# Mutating a nanobody against a DUF695 domain-containing protein

The target was a DUF695 domain-containing protein from a Hyphomicrobiaceae bacterium.

Target sequence: MSTDWTHQLVIQFDDESGTALDDVIEFEDELMELLDGVAEVEGHDTGTGTASIIILTDRPKKLWERLEPIVEEADSKGLQPVAAAFCEIEDDEYEVLWPSDFEGEFSMM

Starting nanobody (VHH), numbered sequentially: QVQLAESGGGLVQAGGSLRLSCAASGRTYLLLSMGWFRQAPGKERDFVAGIDLYDEIIYYADSVKGRFTITRDNYKNTLYLQMDSLKPEDTAVYYCKGGQSPDLFSSKGEVWGQGTLVTVSS

Here is the predicted structure of the unmutated complex.
């Protein structure tokens, strides 16, 4: 249990096929190792046609700047990231960081 | 995998200048720190200068403050060390280090270049 972090950063992946979750979890494990001492990977959540990784951080915009190229590498390997967004931990009003032309409202449902 | 390659070493007279380069290739986005160490014959590697790439904090050893400047070119994935007002005691093999921790002294994901020799003559 961690209570020191102020924000969550969410990276969402397409999973319309229902076959991406294992790959998302593998990527989650990579992020856990990479971010040890920097941020806390809380886990993942599944929605309708999506899977999301949830990362706790004090600096979500800064963290995304470091993670964006790693997420782009995962995309090139067939993991289909569709959005990155953040909010304060006890809030449910997300701000989308990526893509810059994101349309609509971000939802983990 | 990340690979590092140093260049720019050579022979220079005391008071002179050199610029060292460290080209990073491979999965360079994994690096959270980069820096320079040096090793004179028969001595251990000593810290020279480093960058915490996450917090963007630059550190220098006391012996080089005011004379050396570390910089990074994100487009080329290249780390530089501008060395001014060189002294004979700066003579060493200079090594570039990268790591996957913001702490440059951590061994997490550490990688080293092969080194480049700097000789400062009196």
């Amino acid at each position: 249990m961690s209570t020191d972090w102020t924000h969550q950063l969410v990276i969402q992946f397409d999973d319309e096929s229902g076959t991406a979750l294992d790959d998302v979890i593998e990527f989650e494990d990579e992020l856990m190792e990479l971010l040890d001492g920097v941020a806390e990977v809380e886990g993942h959540d599944t929605g309708t046609g999506t899977a999301s990784i949830i990362i706790l951080t004090d600096r979500p915009k800064k963290l995304w700047e470091r993670l964006e190229p790693i997420v782009e590498e995962a995309d090139s390997k067939g993991l289909q990231p569709v959005a990155a967004a953040f909010c304060e931990i006890e809030d449910d009003e997300y701000e989308v960081l990526w893509p810059s032309d994101f349309e609509g409202e971000f939802s983990m449902m | 995998q990340v690979q590092l390659a140093e260049s720019g070493g050579g022979l220079v007279q005391a008071g002179g200048s050199l610029r060292l380069s460290c080209a990073a290739s491979g999965r360079t986005y994994l690096l959270l720190s980069m820096g320079w160490f040096r090793q004179a014959p028969g001595k251990e590697r000593d810290f020279v200068a480093g960058i915490d790439l996450y917090d963007e904090i630059i550190y220098y050893a006391d012996s080089v403050k005011g004379r050396f400047t570390i910089t990074r070119d994100n487009y080329k994935n290249t780390l530089y060390l501008q060395m001014d007002s060189l002294k004979p005691e700066d003579t060493a093999v200079y090594y570039c280090k990268g790591g996957q921790s913001p702490d440059l002294f951590s061994s997490k994901g550490e990688v080293w270049g092969q080194g480049t020799l700097v000789t400062v003559s009196s």

All structures and changes in binding came from computational modelling, and none was measured.

## Round 1: Y29E/L30D/L53Y

The starting nanobody served as the template. In its CDR1, Y29 lay against target P69 and I70 and hydrogen-bonded to E73, while L30 touched target L34 and I70. L53 in CDR2 grazed target R66. The variant was predicted to bind much more weakly. It could not be placed reliably, perhaps because carboxylates suited neither the hydrophobic patch nor the nearby E73.

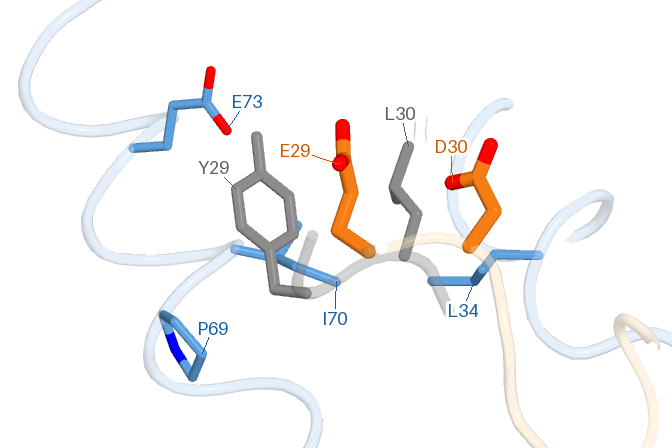
Y29E/L30D beside target L34, P69, I70 and E73, with old side chains gray, new ones orange and target residues blue in all close-ups. Throughout, dashed lines are the polar contacts of just the one model drawn; the text goes by what most predictions agree on, which may be fewer bonds.

## Round 2: L30F/L32F

L30 covered target L34 and I70, whereas L32 only brushed target V38 and R66. Predicted binding was essentially unchanged, and the template stayed. F30 kept L34 but left I70, and F32 reached target L34, L35 and R66. In CDR2, L53 took over contacts with V38 and R66 from Y54, and E56 replaced D55 as the partner of target R59. Gains and losses may have cancelled.

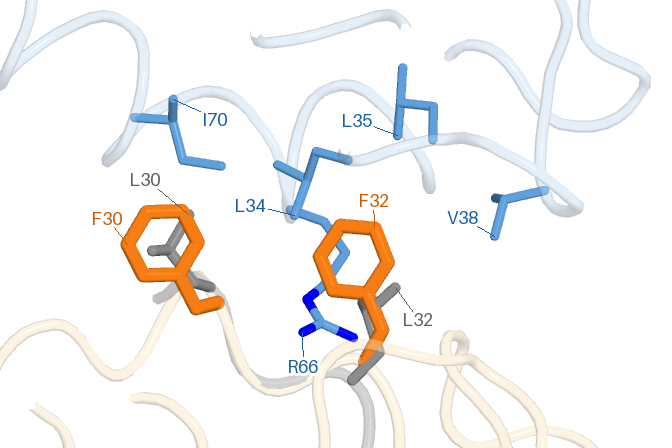
L30F/L32F with target L34, L35, V38, R66 and I70.

## Round 3: Y29L/L30K/L32Q

Y29 and L30 together covered target L34, P69 and I70, with L32 at the margin near V38 and R66. These mutations were expected to reduce affinity sharply. No dependable pose emerged. Losing the tyrosine's hydrogen bond to target E73 and putting a charge against nonpolar residues were both plausible causes.

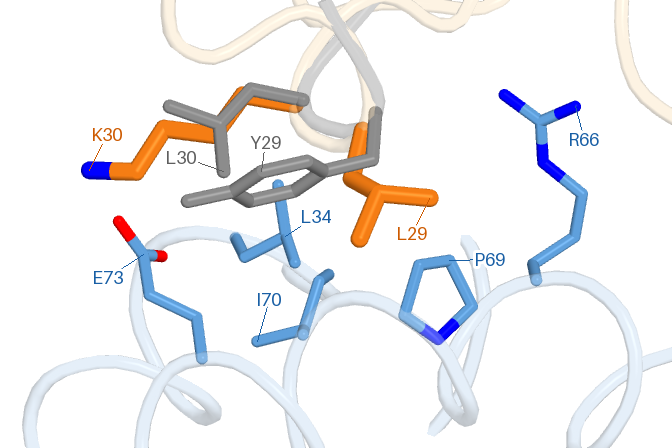
Y29L/L30K laid onto the template's pose, near target L34, R66, P69, I70 and E73.

## Round 4: L30F/L53V

This pair replaced the leucine touching target L34 and I70 and the one skimming target R66. Much weaker binding was predicted, and the variant's position on the target was uncertain. Since F30 had been tolerated alongside F32, the difficulty may have lain in the combination.

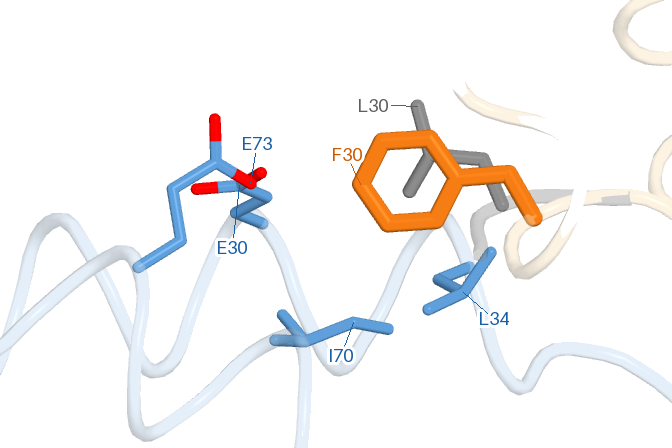
L30F with target E30, L34, I70 and E73.

## Round 5: Y29W/L32F

Y29 engaged target P69, I70 and E73, while L32 made only glancing contact with V38 and R66. The variant was predicted to bind more tightly and became the template.

Neither new ring touched the target consistently, but the nanobody shifted. Binder T28 and L31 now met target L34, and L30 moved from L34 to P69. L31 lost its backbone hydrogen bond to target R66, and Y54 left V38. The rings may have acted indirectly by reseating CDR1, though their contributions could not be separated.

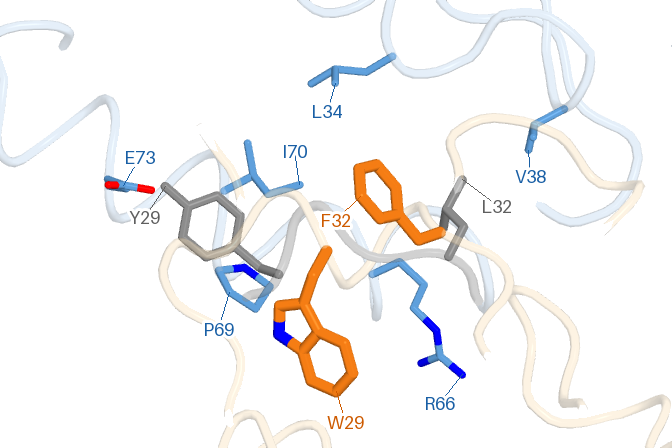
Y29W/L32F with target L34, V38, R66, P69, I70 and E73.

## Round 6: L53V

In the shifted pose, L53 rested against target V38 and R66 and made a backbone hydrogen bond to R66. Valine was expected to enhance affinity, and it was carried forward. V53 kept the hydrogen bond but gave up the packing, so the contacts did not explain the gain. Given round 4, any advantage of the smaller side chain probably depended on the surrounding sequence or pose.

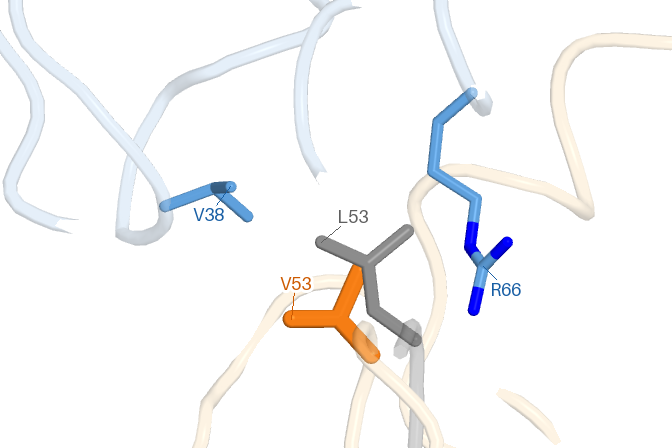
L53V with target V38 and R66.

## Round 7: L30I

L30 now lay against target R66 and P69, with a backbone hydrogen bond to R66. With isoleucine, the nanobody was predicted to bind more weakly. I30 retained all these contacts, leaving no visible cause, although branching next to the backbone may have strained the loop.

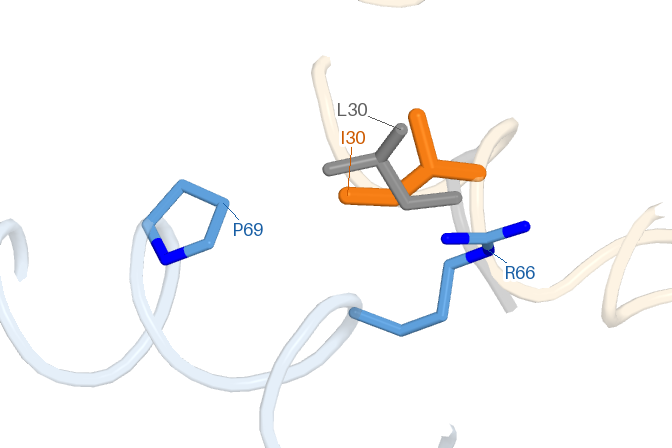
L30I with target R66 and P69.

## Round 8: Y54F/Q100D

Y54 nestled among target R59, K62, L63 and R66, and Q100 in CDR3 hydrogen-bonded to the backbone of target E33 and L34. The pair was expected to reduce affinity.

F54 kept the tyrosine's neighbors, adding target V38 and a backbone hydrogen bond to R66. D100 only skimmed target E33 and D36, and binder L30 lost its packing with R66. Aspartate seemed the likelier liability, since its side chain cannot donate hydrogen bonds and brought negative charge toward acidic residues.

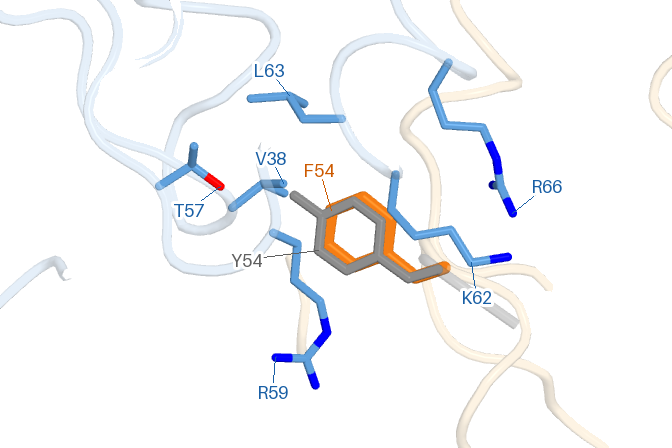
Y54F with target V38, T57, R59, K62, L63 and R66.

## Round 9: L31I/Q100Y

Binder L31 sat among target L34, L35, L67 and I70, while Q100 bonded to the backbone of target E33 and L34. The variant was predicted to bind far more weakly and had no trustworthy pose. Isoleucine may have fitted the hydrophobic site poorly, or tyrosine may have been too bulky to replace the glutamine.

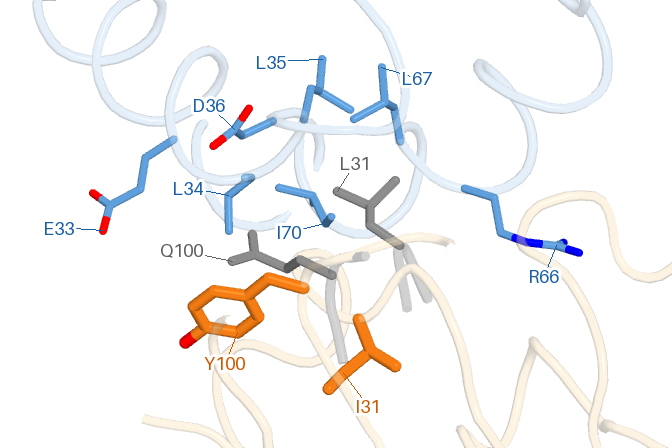
L31I/Q100Y laid onto the template's pose, near target E33, L34, L35, D36, R66, L67 and I70.

## Round 10: R27G/E56S

R27 leaned on target P69 and E73, and E56 formed a salt bridge with target R59. A large reduction in affinity was expected. G27 had no lasting contact, and S56 offered R59 only a hydrogen bond. Binder L30 also lost its packing with R66, and L31 left L67 and I70. A looser CDR1 and the missing charge pair could each have contributed.

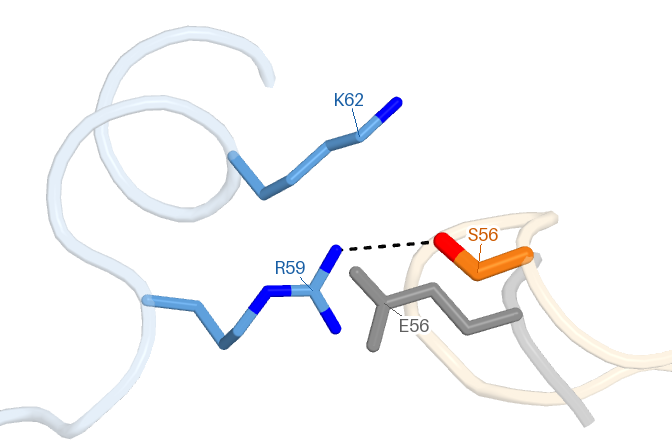
E56S with target R59 and K62.

## Round 11: L30Q/Y54V/K108H

L30 touched target R66 and P69, Y54 occupied the site lined by R59, K62, L63 and R66, and K108 formed a salt bridge with target D36. Together, the mutations were expected to reduce affinity greatly. No reliable complex was obtained. Each plausibly removed something useful: a nonpolar surface, a broad ring and a full positive charge, respectively.

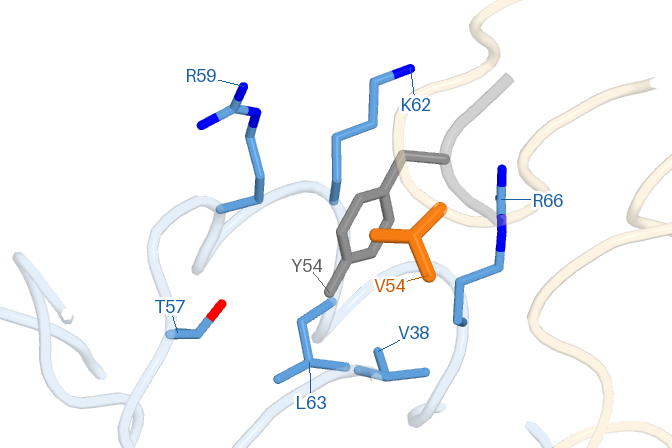
Y54V laid onto the template's pose, near target V38, T57, R59, K62, L63 and R66.

## Round 12: L30W/D55G/P102D

L30 contacted target P69 and R66, D55 formed a salt bridge with that same arginine, and P102 rested on target G37. Here the prediction was for far weaker binding, with the pose unresolved. Tryptophan may have been too large, while the other mutations removed a carboxylate that paired with R66 and introduced one near target D36.

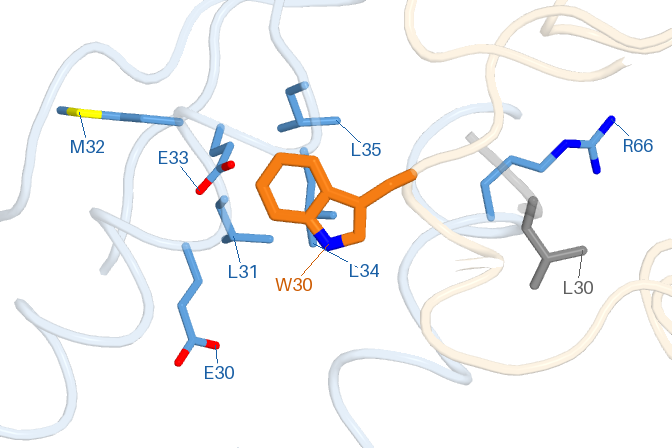
L30W laid onto the template's pose, near target E30, L31, M32, E33, L34, L35 and R66.

## Round 13: T28A/V53L

T28 touched target L34, and V53 made a backbone hydrogen bond to target R66. The variant was predicted to bind more weakly. A28 scarcely reached L34, while L53 kept the bond and regained V38. Binder R27 gained a salt bridge with target E73, but L30 lost its packing with R66. The result agreed with the preference for valine in round 6, although the alanine may have shared the cost.

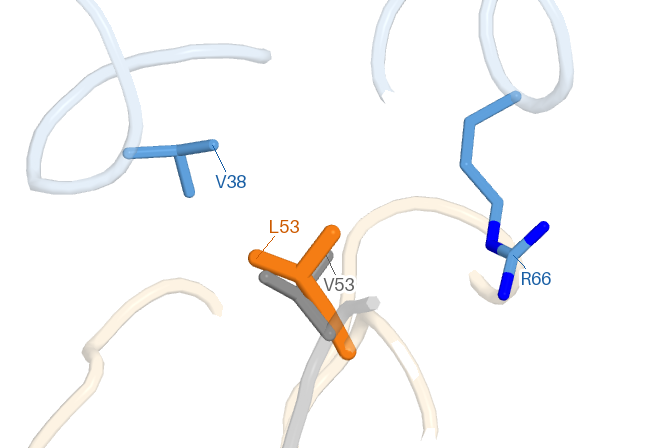
V53L with target V38 and R66.

## Round 14: L30F/P102T

L30 lay against target R66 and P69, and P102 against target G37. These mutations were expected to enhance affinity, and both entered the template.

F30 preserved the backbone hydrogen bond and packing with R66 and exchanged P69 for I70. T102 touched target V38 and formed a hydrogen bond between its backbone and that of G37, possibly using the amide hydrogen that proline lacks. Binder D52 gained a salt bridge with target R59, and Q100 bonded to the backbone of D36. Binder L31 traded target L67 and I70 for V38, and R27 left P69. Closer engagement of the target loop may have helped, but neither mutation could be credited alone.

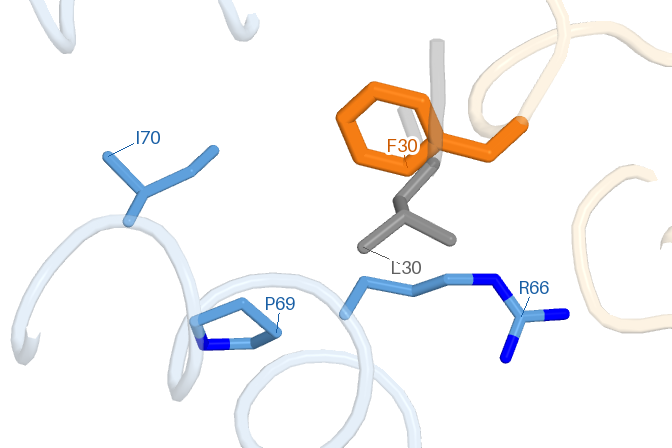
L30F with target R66, P69 and I70.

## Round 15: L31I/D55V

Binder L31 contacted target L34, V38 and R66, and D55 paired with the charge of R66. The variant was predicted to bind much more weakly.

The pose shifted, leaving I31 with only a backbone hydrogen bond to R66 and V55 against target R59. W29 moved onto target P69 and I70 and bonded to R66, but F30 lost R66 and D52 lost its salt bridge. The new contacts apparently could not replace the leucine's packing and the charge pairs.

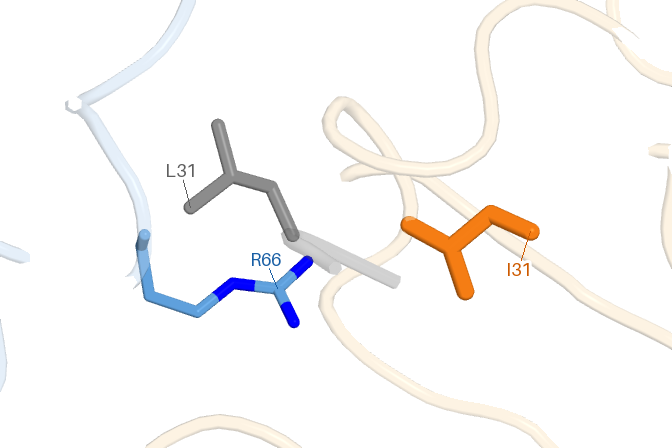
L31I and target R66, with the earlier binder laid onto the variant's pose.

## Round 16: W29Y/I58L/L104P

None of W29, I58 and L104, one in each CDR, touched the target consistently. Tighter binding was predicted, and this variant became the template. The replacements also stayed clear of the target, and T102 lost its backbone hydrogen bond to G37. The contacts therefore offered no explanation, though proline might have stiffened CDR3.

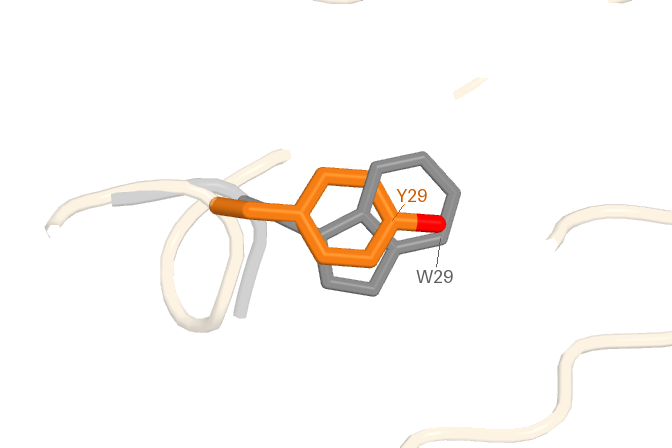
W29Y, with no target residue close enough to be drawn.

## Round 17: E56I/S101E

E56 formed a salt bridge with target R59 and lay against K62, while S101 grazed target G37 and V38. This pair was expected to reduce affinity substantially.

I56 touched R59 and K62 without offsetting their charge, and E101 pressed against G37. Binder D52 lost its bridge to R59, K108 left G37, and binder R72 came near the like-charged target R66. Poorer charge matching was a likely cause, as in round 10.

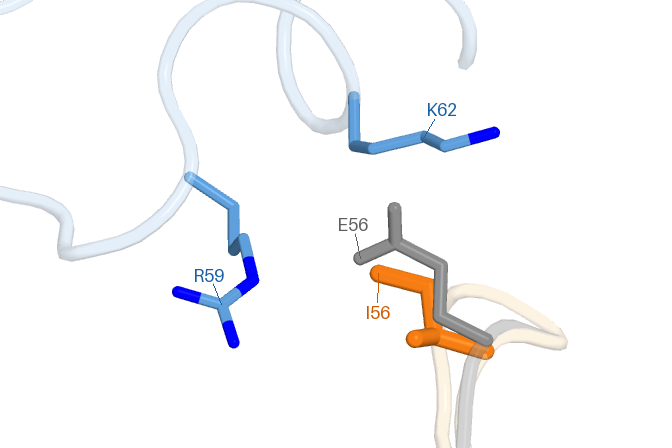
E56I with target R59 and K62.

## The final design and what the target favored

The round 16 template was the best design overall. It carried L30F/L32F/L53V/I58L/P102T/L104P, with position 29 back at tyrosine. Its interface was modelled with confidence, and it was predicted to bind far more tightly than the starting nanobody.

Final sequence: QVQLAESGGGLVQAGGSLRLSCAASGRTYFLFSMGWFRQAPGKERDFVAGIDVYDEILYYADSVKGRFTITRDNYKNTLYLQMDSLKPEDTAVYYCKGGQSTDPFSSKGEVWGQGTLVTVSS

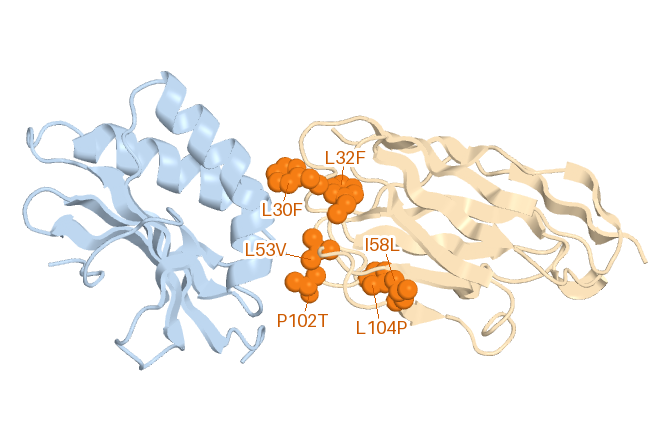
The final complex, with the target pale blue, the binder pale orange and side chains that differ from the start as orange spheres.

The predictions favored hydrophobic CDR1 residues against the target's helices: F30 on L34, R66 and I70, and L31 on L34, L35, V38 and R66. In CDR2, they favored a compact V53 beside target V38 and an aromatic Y54 among R59, K62, L63 and R66. Target R66 was central, making hydrogen bonds with the binder backbone at positions 30, 53 and 54.

Around this core, the favored design matched the target's charges, with D52 and E56 facing R59, D55 facing R66, and K108 facing D36. Q100 supplied hydrogen bonds to the backbone of target L34 and D36, and the small T102 covered V38.

The predictions argued against polar or charged residues at binder position 30, isoleucine at 30 or 31, removal of the acids at 55 and 56, and new acids at 100 to 102. Most of this evidence came from combined mutations and remained tentative for any single position. Context also mattered, since L30F and L53V were predicted to weaken binding greatly in the starting nanobody, yet both belonged to the final design.